Redesigning a nanobody against ribosomal protein eL20, one round of changes at a time

The first thing to look at on this target is a proline. It sits at the start of a helix with two glutamates right behind it, so a rigid, greasy bump borders a patch of negative charge. Nearby are the chain's first few residues and its last few, which add more hydrophobic surface and another acid. The question is which side chains a binder should bring to that mixture.

The target is the large ribosomal subunit protein eL20 from Candidatus Hadarchaeia, possibly just one domain of it: MQIYRISGWFKQGLFKQKFRREVVALSKEQALERVYSLLGSRHGISRNRIHIEEVVEINPEEVTDPRVLAMLE

The binder is a nanobody, and this is the starting design: QVKLEESGGGLVQAGRSLRLSCAASEHFSSIAIMGWFRQAPGKERESVAVIFLKIGSTSYADSVKGRFTISRDNAKKTLYLQMNSLKPEDTAVYYCAAIVKGPRLYYSWGQGTQVTVSS

This is the structural model for those sequences.
Amino acid sequence: MQIYRISGWFKQGLFKQKFRREVVALSKEQALERVYSLLGSRHGISRNRIHIEEVVEINPEEVTDPRVLAMLE
Amino acid sequence: QVKLEESGGGLVQAGRSLRLSCAASEHFSSIAIMGWFRQAPGKERESVAVIFLKIGSTSYADSVKGRFTISRDNAKKTLYLQMNSLKPEDTAVYYCAAIVKGPRLYYSWGQGTQVTVSS
Repeated sequence: MQIYRISGWFKQGLFKQKFRREVVALSKEQALERVYSLLGSRHGISRNRIHIEEVVEINPEEVTDPRVLAMLE
Repeated sequence: QVKLEESGGGLVQAGRSLRLSCAASEHFSSIAIMGWFRQAPGKERESVAVIFLKIGSTSYADSVKGRFTISRDNAKKTLYLQMNSLKPEDTAVYYCAAIVKGPRLYYSWGQGTQVTVSS
């Protein structure tokens, strides 16, 4: 189990929408799948329209995403 | 600081079962996530199974799904890994780990227990 910070963008009409998410996952690949699934279900966009710029493993003390912090509560 | 101590490792024949235990020094209310990792010789350490202690949800590596089960006993402050249908590929040092609650989250790791599966 690691914590990944994943950032990138997806197109919404004529504009790029940036995103930054933190996820707990068993692997980098699993972390990416969770981000693709989350963005797909929330925004209704296909995976080929989601562009990943960075995937970084972070220490637990660096977690800032309130969704992750609430899950860990 | 939360301390973790693994036990239950050993030598077993392929196809058999083994149960690992991980004793925590504090009640699970102090811990957000627990899990098992393993490291075989010459390979990177990999996550095997994880449990989110608040909600009880679990996740497993594909290589162990259907064979391994993570569980816990809150009263005994103990995490378990039931390992069924063991294969030689499961041979590794198994580590218990936790993400501990507090002003800042942090990892705590056990020292590891050896599991050897003979053909």

In target numbering, the proline is P60, the acids are E57, E61 and E73, and the hydrophobic residues include M1, I3, V24, L26, M71 and L72. All the structures here, and every gain, loss or tie, are computer estimates, not measurements. Each mutant is compared with the reference, meaning the best design so far. The starting design is the first reference, and it has no reliable predicted pose.

Y107V binding outlook: likely negative, so the starting design stays the reference. Binder residue Y107 is in CDR3, and the change trades a polar aromatic ring for a small aliphatic group. Neither version has a trustworthy modelled pose, so there are no contacts to explain the drop.

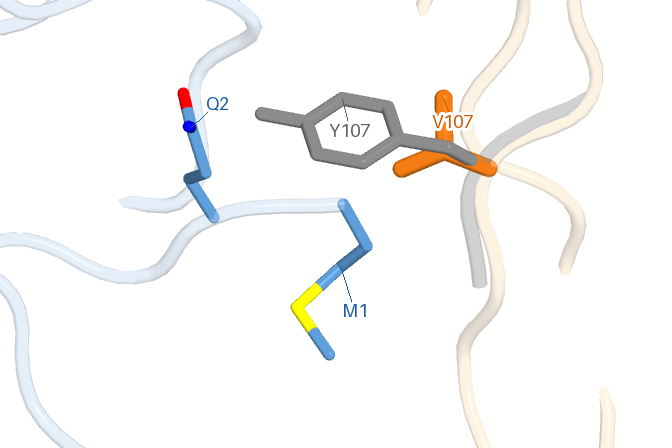
Close-up of Y107V near target residues M1 and Q2, with the old side chain in gray, the new one in orange and the target's residues in blue; the old binder is laid onto the new pose. Only one of the repeated predictions is pictured each time, with dashes for its possible hydrogen bonds; the description keeps to bonds found in a majority of the models.

Quick pass on L105W: it seems to hurt predicted binding, and the reference doesn't change. L105 is also in CDR3, and here a mid-sized aliphatic residue becomes a large aromatic one. Again neither pose can be relied on, so the reason stays open.

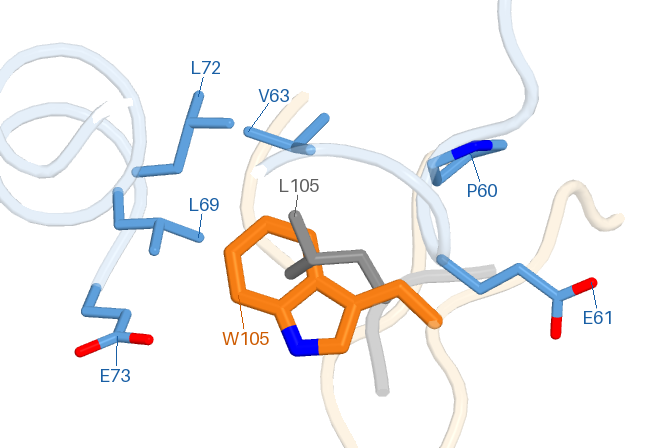
Close-up of L105W with target residues P60, E61, V63, L69, L72 and E73.

Carrying R104H + L105R, the binder is probably a much stronger one than the running best, so this mutant becomes the reference. Both residues are in CDR3. A dependable pose now appears, and in it R105 hydrogen-bonds to the backbone of P60 and lies against P60 and L72, while H104 has no lasting contact with the target. Arginine may suit this spot because it offers both a long chain for hydrophobic contact and a charged, polar end. The two changes came together, though, so the gain can't be pinned on R105 alone.

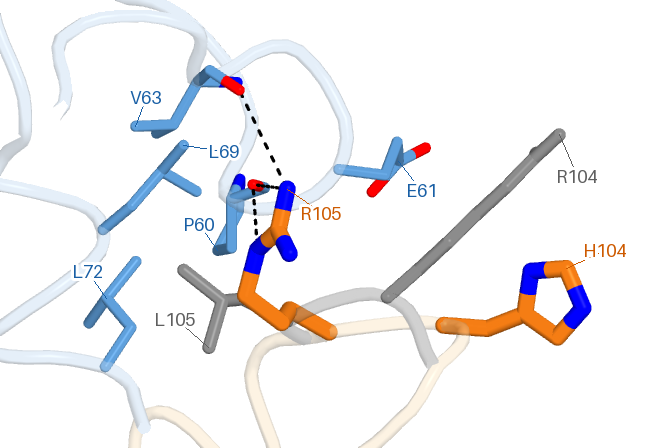
Close-up of L105R and R104H with target residues P60, E61, V63, L69 and L72.

In simulations of the complex with the target, the Y107W mutant binds far less favorably than the reference, which stays in place. In the reference, Y107 rests against P60. With tryptophan there, the model no longer settles on a reliable pose. Tryptophan is bulkier and may not fit in this version of the binder, but there are no contacts to confirm that.

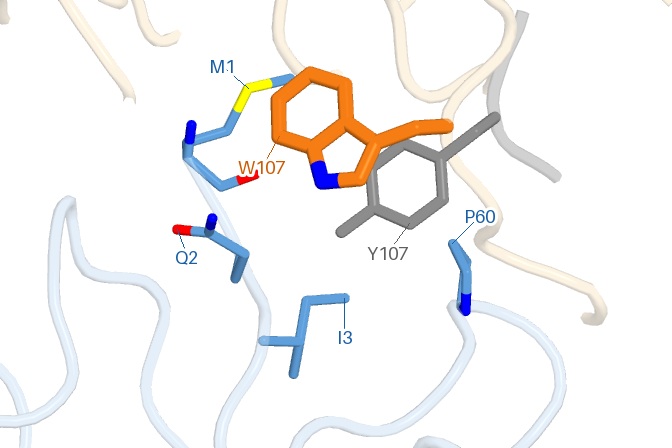
Close-up of Y107W with target residues M1, Q2, I3 and P60, the mutant laid onto the earlier design's pose.

S59L + Y106A + Y107F binding outlook: likely negative, and the reference is kept. In CDR2, S59 only grazes L26 and Q30, whereas L59 sits firmly against V24 and L26. In CDR3, Y106 loses its light touch on P60 as alanine, and F107 moves from P60 to M1. The whole pose shifts: the backbone of Y60 gains a hydrogen bond to Q30, but I33 leaves V24 and L72, and F37 leaves M1. The new leucine contact probably doesn't make up for those losses, and the three changes can't be separated.

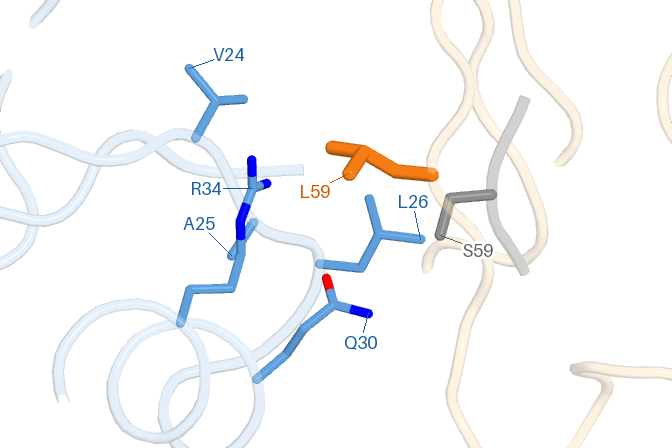
Close-up of S59L with target residues V24, A25, L26, Q30 and R34.

Quick pass on I99L + Y106P: it seems to hurt predicted binding badly, so the reference stands. I99, in CDR3, touches M1, I3 and P60 in the reference, and Y106 brushes P60. The mutant has no dependable pose. Proline restricts the backbone, which may upset the loop, but the leucine could be just as much to blame.

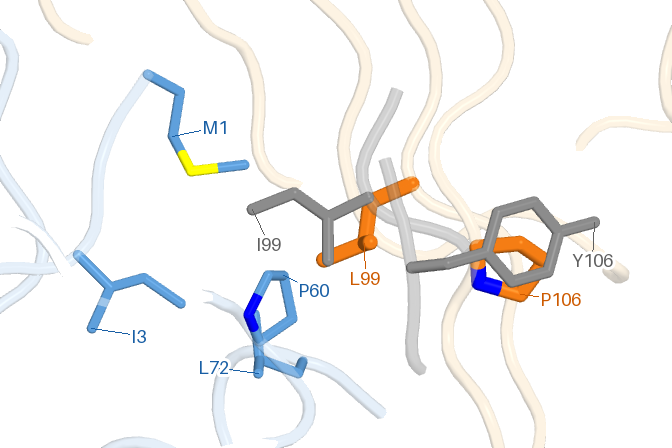
Close-up of I99L and Y106P with target residues M1, I3, P60 and L72.

Carrying I99E, the binder is probably a much weaker one than the running best, and the reference is unchanged. This is a single change, so the result belongs to position 99. Isoleucine's contacts with M1, I3 and P60 are replaced by a side chain with no reliable placement. The likely reason is that a negative charge is a poor match for such a hydrophobic pocket.

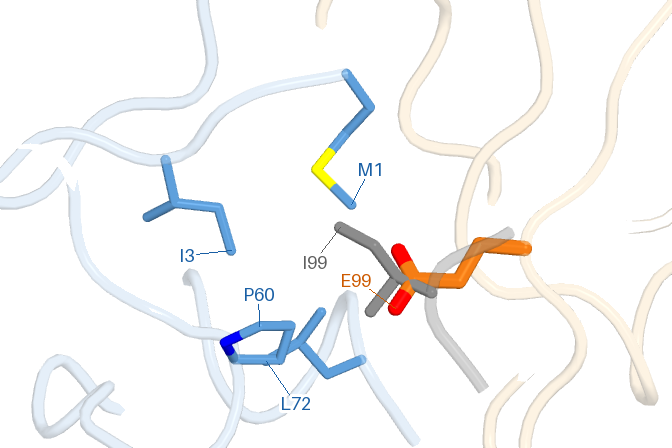
Close-up of I99E with target residues M1, I3, P60 and L72.

In simulations of the complex with the target, the F52L + S59A + A97Y mutant binds far less favorably than the reference, which is kept. F52, in CDR2, touches V24 and M71; L52 keeps only M71. A59 still grazes L26 but not Q30. In CDR3, Y97 does gain contact with M1 and a hydrogen bond to its backbone, and Y107 adds another such bond. Meanwhile I33, F37 and I99 all come off M1. One reading is that the larger Y97 takes over M1 at its neighbors' expense, though the loss of F52 may matter too.

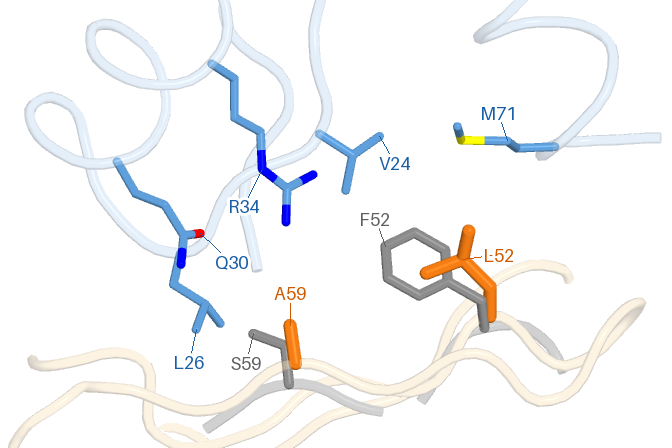
Close-up of F52L and S59A with target residues V24, L26, Q30, R34 and M71.

I99P binding outlook: likely strongly negative, and the reference holds. As before, I99 starts out against M1, I3 and P60, and the mutant has no trustworthy pose. Proline is hydrophobic too, so greasiness alone doesn't seem to be enough here. Its rigid ring may not suit the loop.

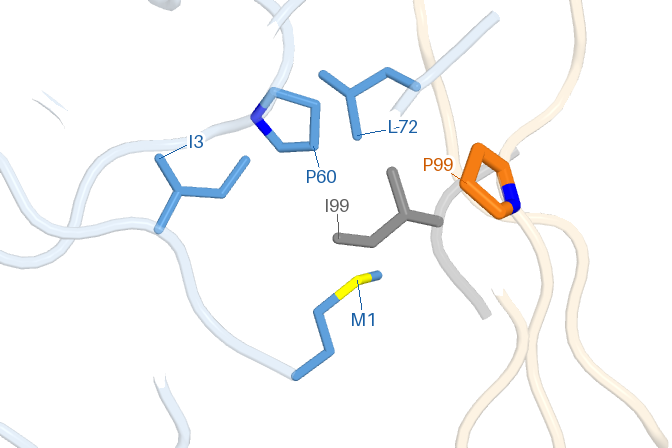
Close-up of I99P with target residues M1, I3, P60 and L72.

Quick pass on K54R + Y106V + Y107F: it seems to hurt predicted binding badly, and the reference doesn't move. K54, in CDR2, lightly touches A70 and E73, Y106 brushes P60, and Y107 rests on P60. None of the replacements has a reliable placement. K54R keeps the positive charge, so the two lost tyrosine hydroxyls look like likelier suspects, but nothing here separates the three.

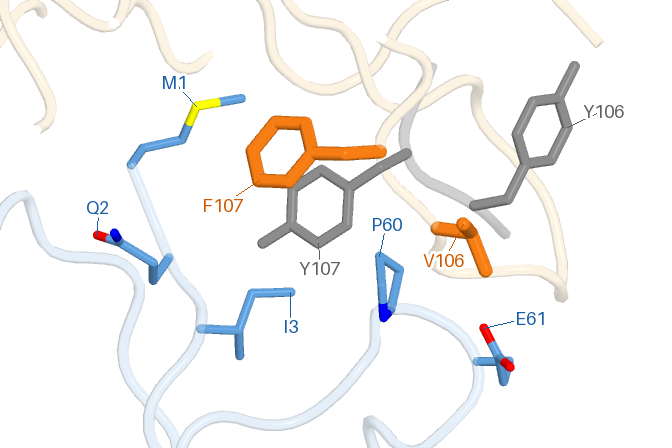
Close-up of Y107F and Y106V with target residues M1, Q2, I3, P60 and E61, the mutant laid onto the earlier design's pose.

Carrying V50G, the binder is probably a stronger one than the running best, so it becomes the reference. V50, in CDR2, sits against M1 and L26, and G50 only skims them. In exchange, F52 reaches M1, S59 settles on L26, and Y107 hydrogen-bonds to the backbone of M1. S47 loses its hydrogen bond to Q2, and I99 loses M1. Removing the side chain probably makes room for the neighbors to get closer.

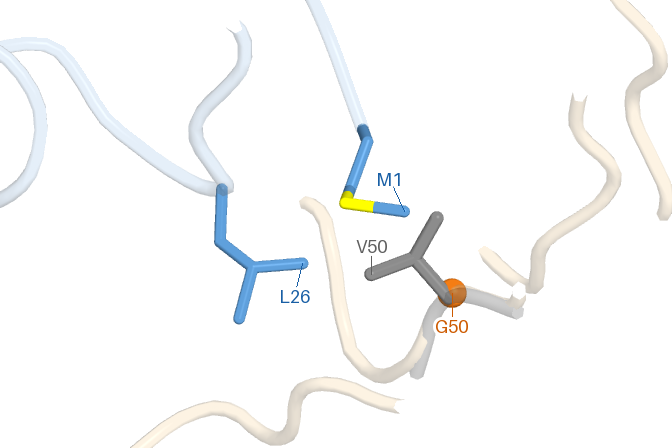
Close-up of V50G with target residues M1 and L26.

In simulations of the complex with the target, the A32S mutant binds about as favorably as the reference, which is kept. A32, in CDR1, touches L72, and so does S32. I99 also picks up contact with L72, with no visible benefit. The two side chains are close in size, which fits the tie.

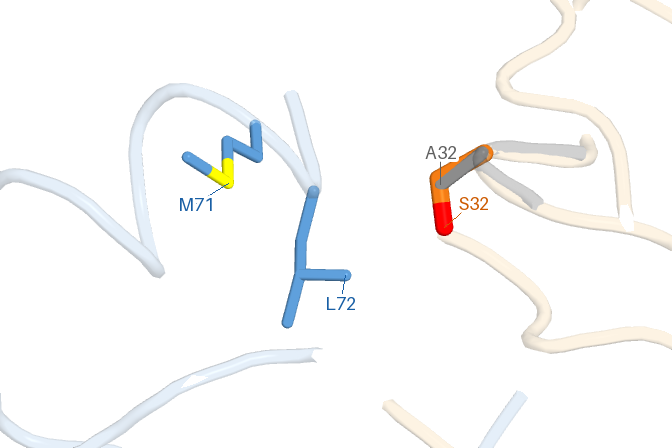
Close-up of A32S with target residues M71 and L72.

I51L binding outlook: likely neutral, and the reference stays. I51, in CDR2, makes only slight contact with M1, and L51 does the same. Swapping one aliphatic side chain for another of equal size at the edge of the contact should change little.

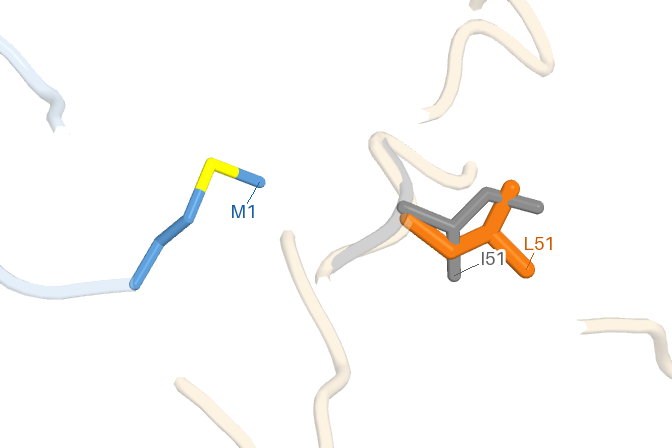
Close-up of I51L with target residue M1.

Quick pass on G35S + H104R + Y107W: it seems to help predicted binding, and this mutant becomes the reference. In CDR1, G35 has no lasting contact, while S35 hydrogen-bonds to the backbone of M1. In CDR3, H104's hydrogen bond to E61 becomes a salt bridge from R104, and W107 covers Q2 and P60 but gives up tyrosine's hydrogen bond to M1's backbone. I99 gains L72, and F37 loses M1. Arginine's full positive charge plausibly suits E61 better than histidine does. Y107W did badly alone in an earlier background, so its effect seems to depend on context, and the credit here can't be divided.

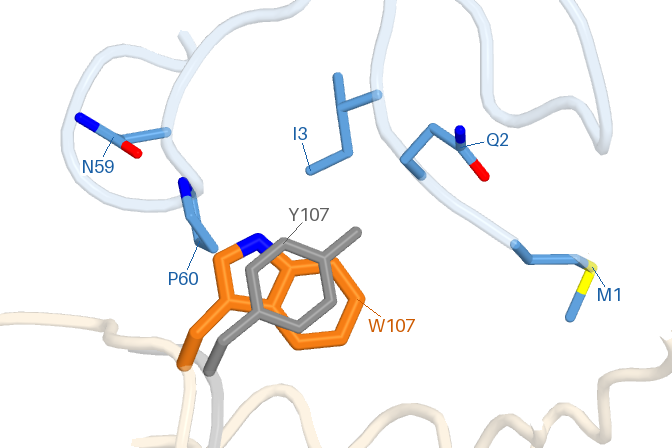
Close-up of Y107W with target residues M1, Q2, I3, N59 and P60.

Carrying S59F + K101N + W107M, the binder is probably a weaker one than the running best, so the reference is kept. F59 holds L26 and adds M1, and M107 still covers Q2 and P60. In CDR3, K101 touches E73 and hydrogen-bonds to its backbone, while N101 makes the same kinds of contact with L72 instead. F37 gains M1, and I99 loses L72. Losing a positive charge beside E73 may be part of the cost, but the changes aren't separated.

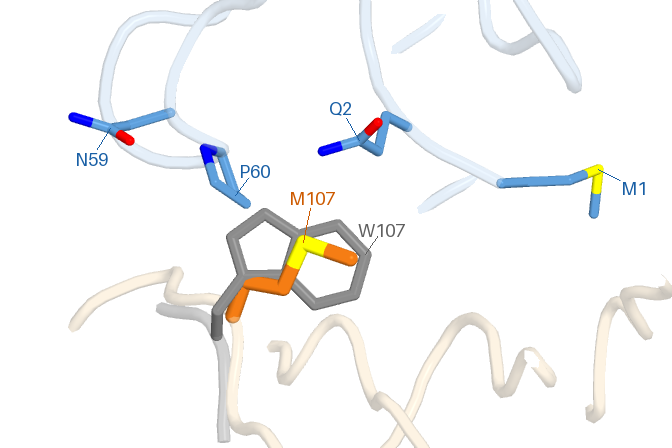
Close-up of W107M with target residues M1, Q2, N59 and P60.

In simulations of the complex with the target, the G50V + L53F + R105L mutant binds far less favorably than the reference, which stays in place. V50 regains M1 and L26, and position 53 has no lasting contact either way. L105 still touches P60 and L72 and forms a backbone-to-backbone hydrogen bond with E61, but arginine's side-chain bond to P60's backbone is gone. K54 gains a hydrogen bond to the backbone of A70, and both F37 and W107 gain M1. Against that, S35 loses its bond to M1, F37 leaves Q2, and F52 leaves M1. Losing arginine's polar end is a plausible factor, as is refilling position 50.

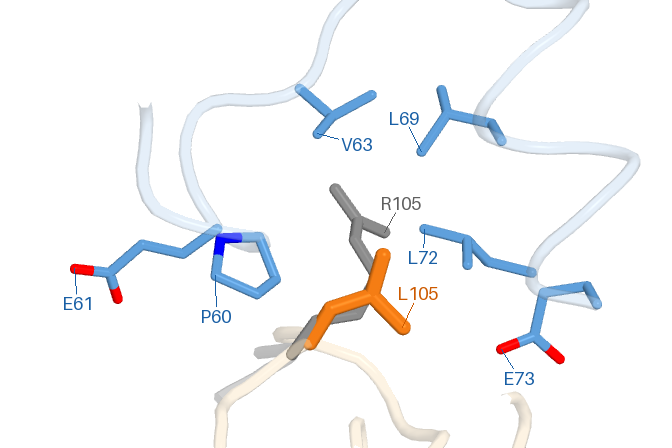
Close-up of R105L with target residues P60, E61, V63, L69, L72 and E73.

That leaves the G35S + H104R + Y107W mutant as the best design overall. It also carries L105R and V50G, and position 104 is back to the arginine it started with. It is predicted to be far better than the starting design: QVKLEESGGGLVQAGRSLRLSCAASEHFSSIAIMSWFRQAPGKERESVAGIFLKIGSTSYADSVKGRFTISRDNAKKTLYLQMNSLKPEDTAVYYCAAIVKGPRRYWSWGQGTQVTVSS

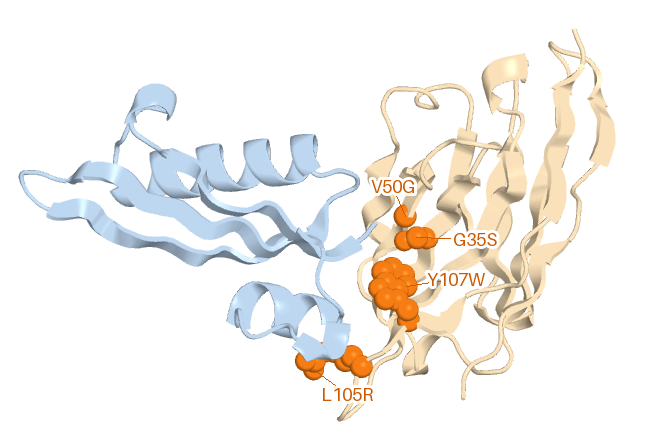
The whole final complex, with the target in pale blue, the binder in pale orange, and the side chains that differ from the start as orange spheres.

So what does this target want from a binder? Around P60, the predictions favor isoleucine at 99: glutamate and proline each fail there alone, and leucine fails alongside another change. They also favor arginine at 105, which touches P60 and L72 and bonds to P60's backbone, although it was never tested alone. Tryptophan at 107 covers Q2 and P60 in the final design, but only in the right background.

For the acids, the model pairs R104 with E61, R45 with E57, and K101 with E73. R45 was never varied, and the evidence for the other two comes from combined changes.

Near M1 and L26, small residues look best. Glycine at 50 has the clearest support, serine at 59 outlasts leucine, alanine and phenylalanine in mixed mutants, and S35 and S47 bond to M1's backbone. Phenylalanine at 52 and isoleucine at 33 supply the hydrophobic contact, though 33 was never varied. Positions 32 and 51 tolerate the similar residues tried.

The predictions advise against putting a negative charge or a proline at 99, and against refilling position 50. They also suggest not judging a change by its own new contacts, since several mutants gain some and still come out worse.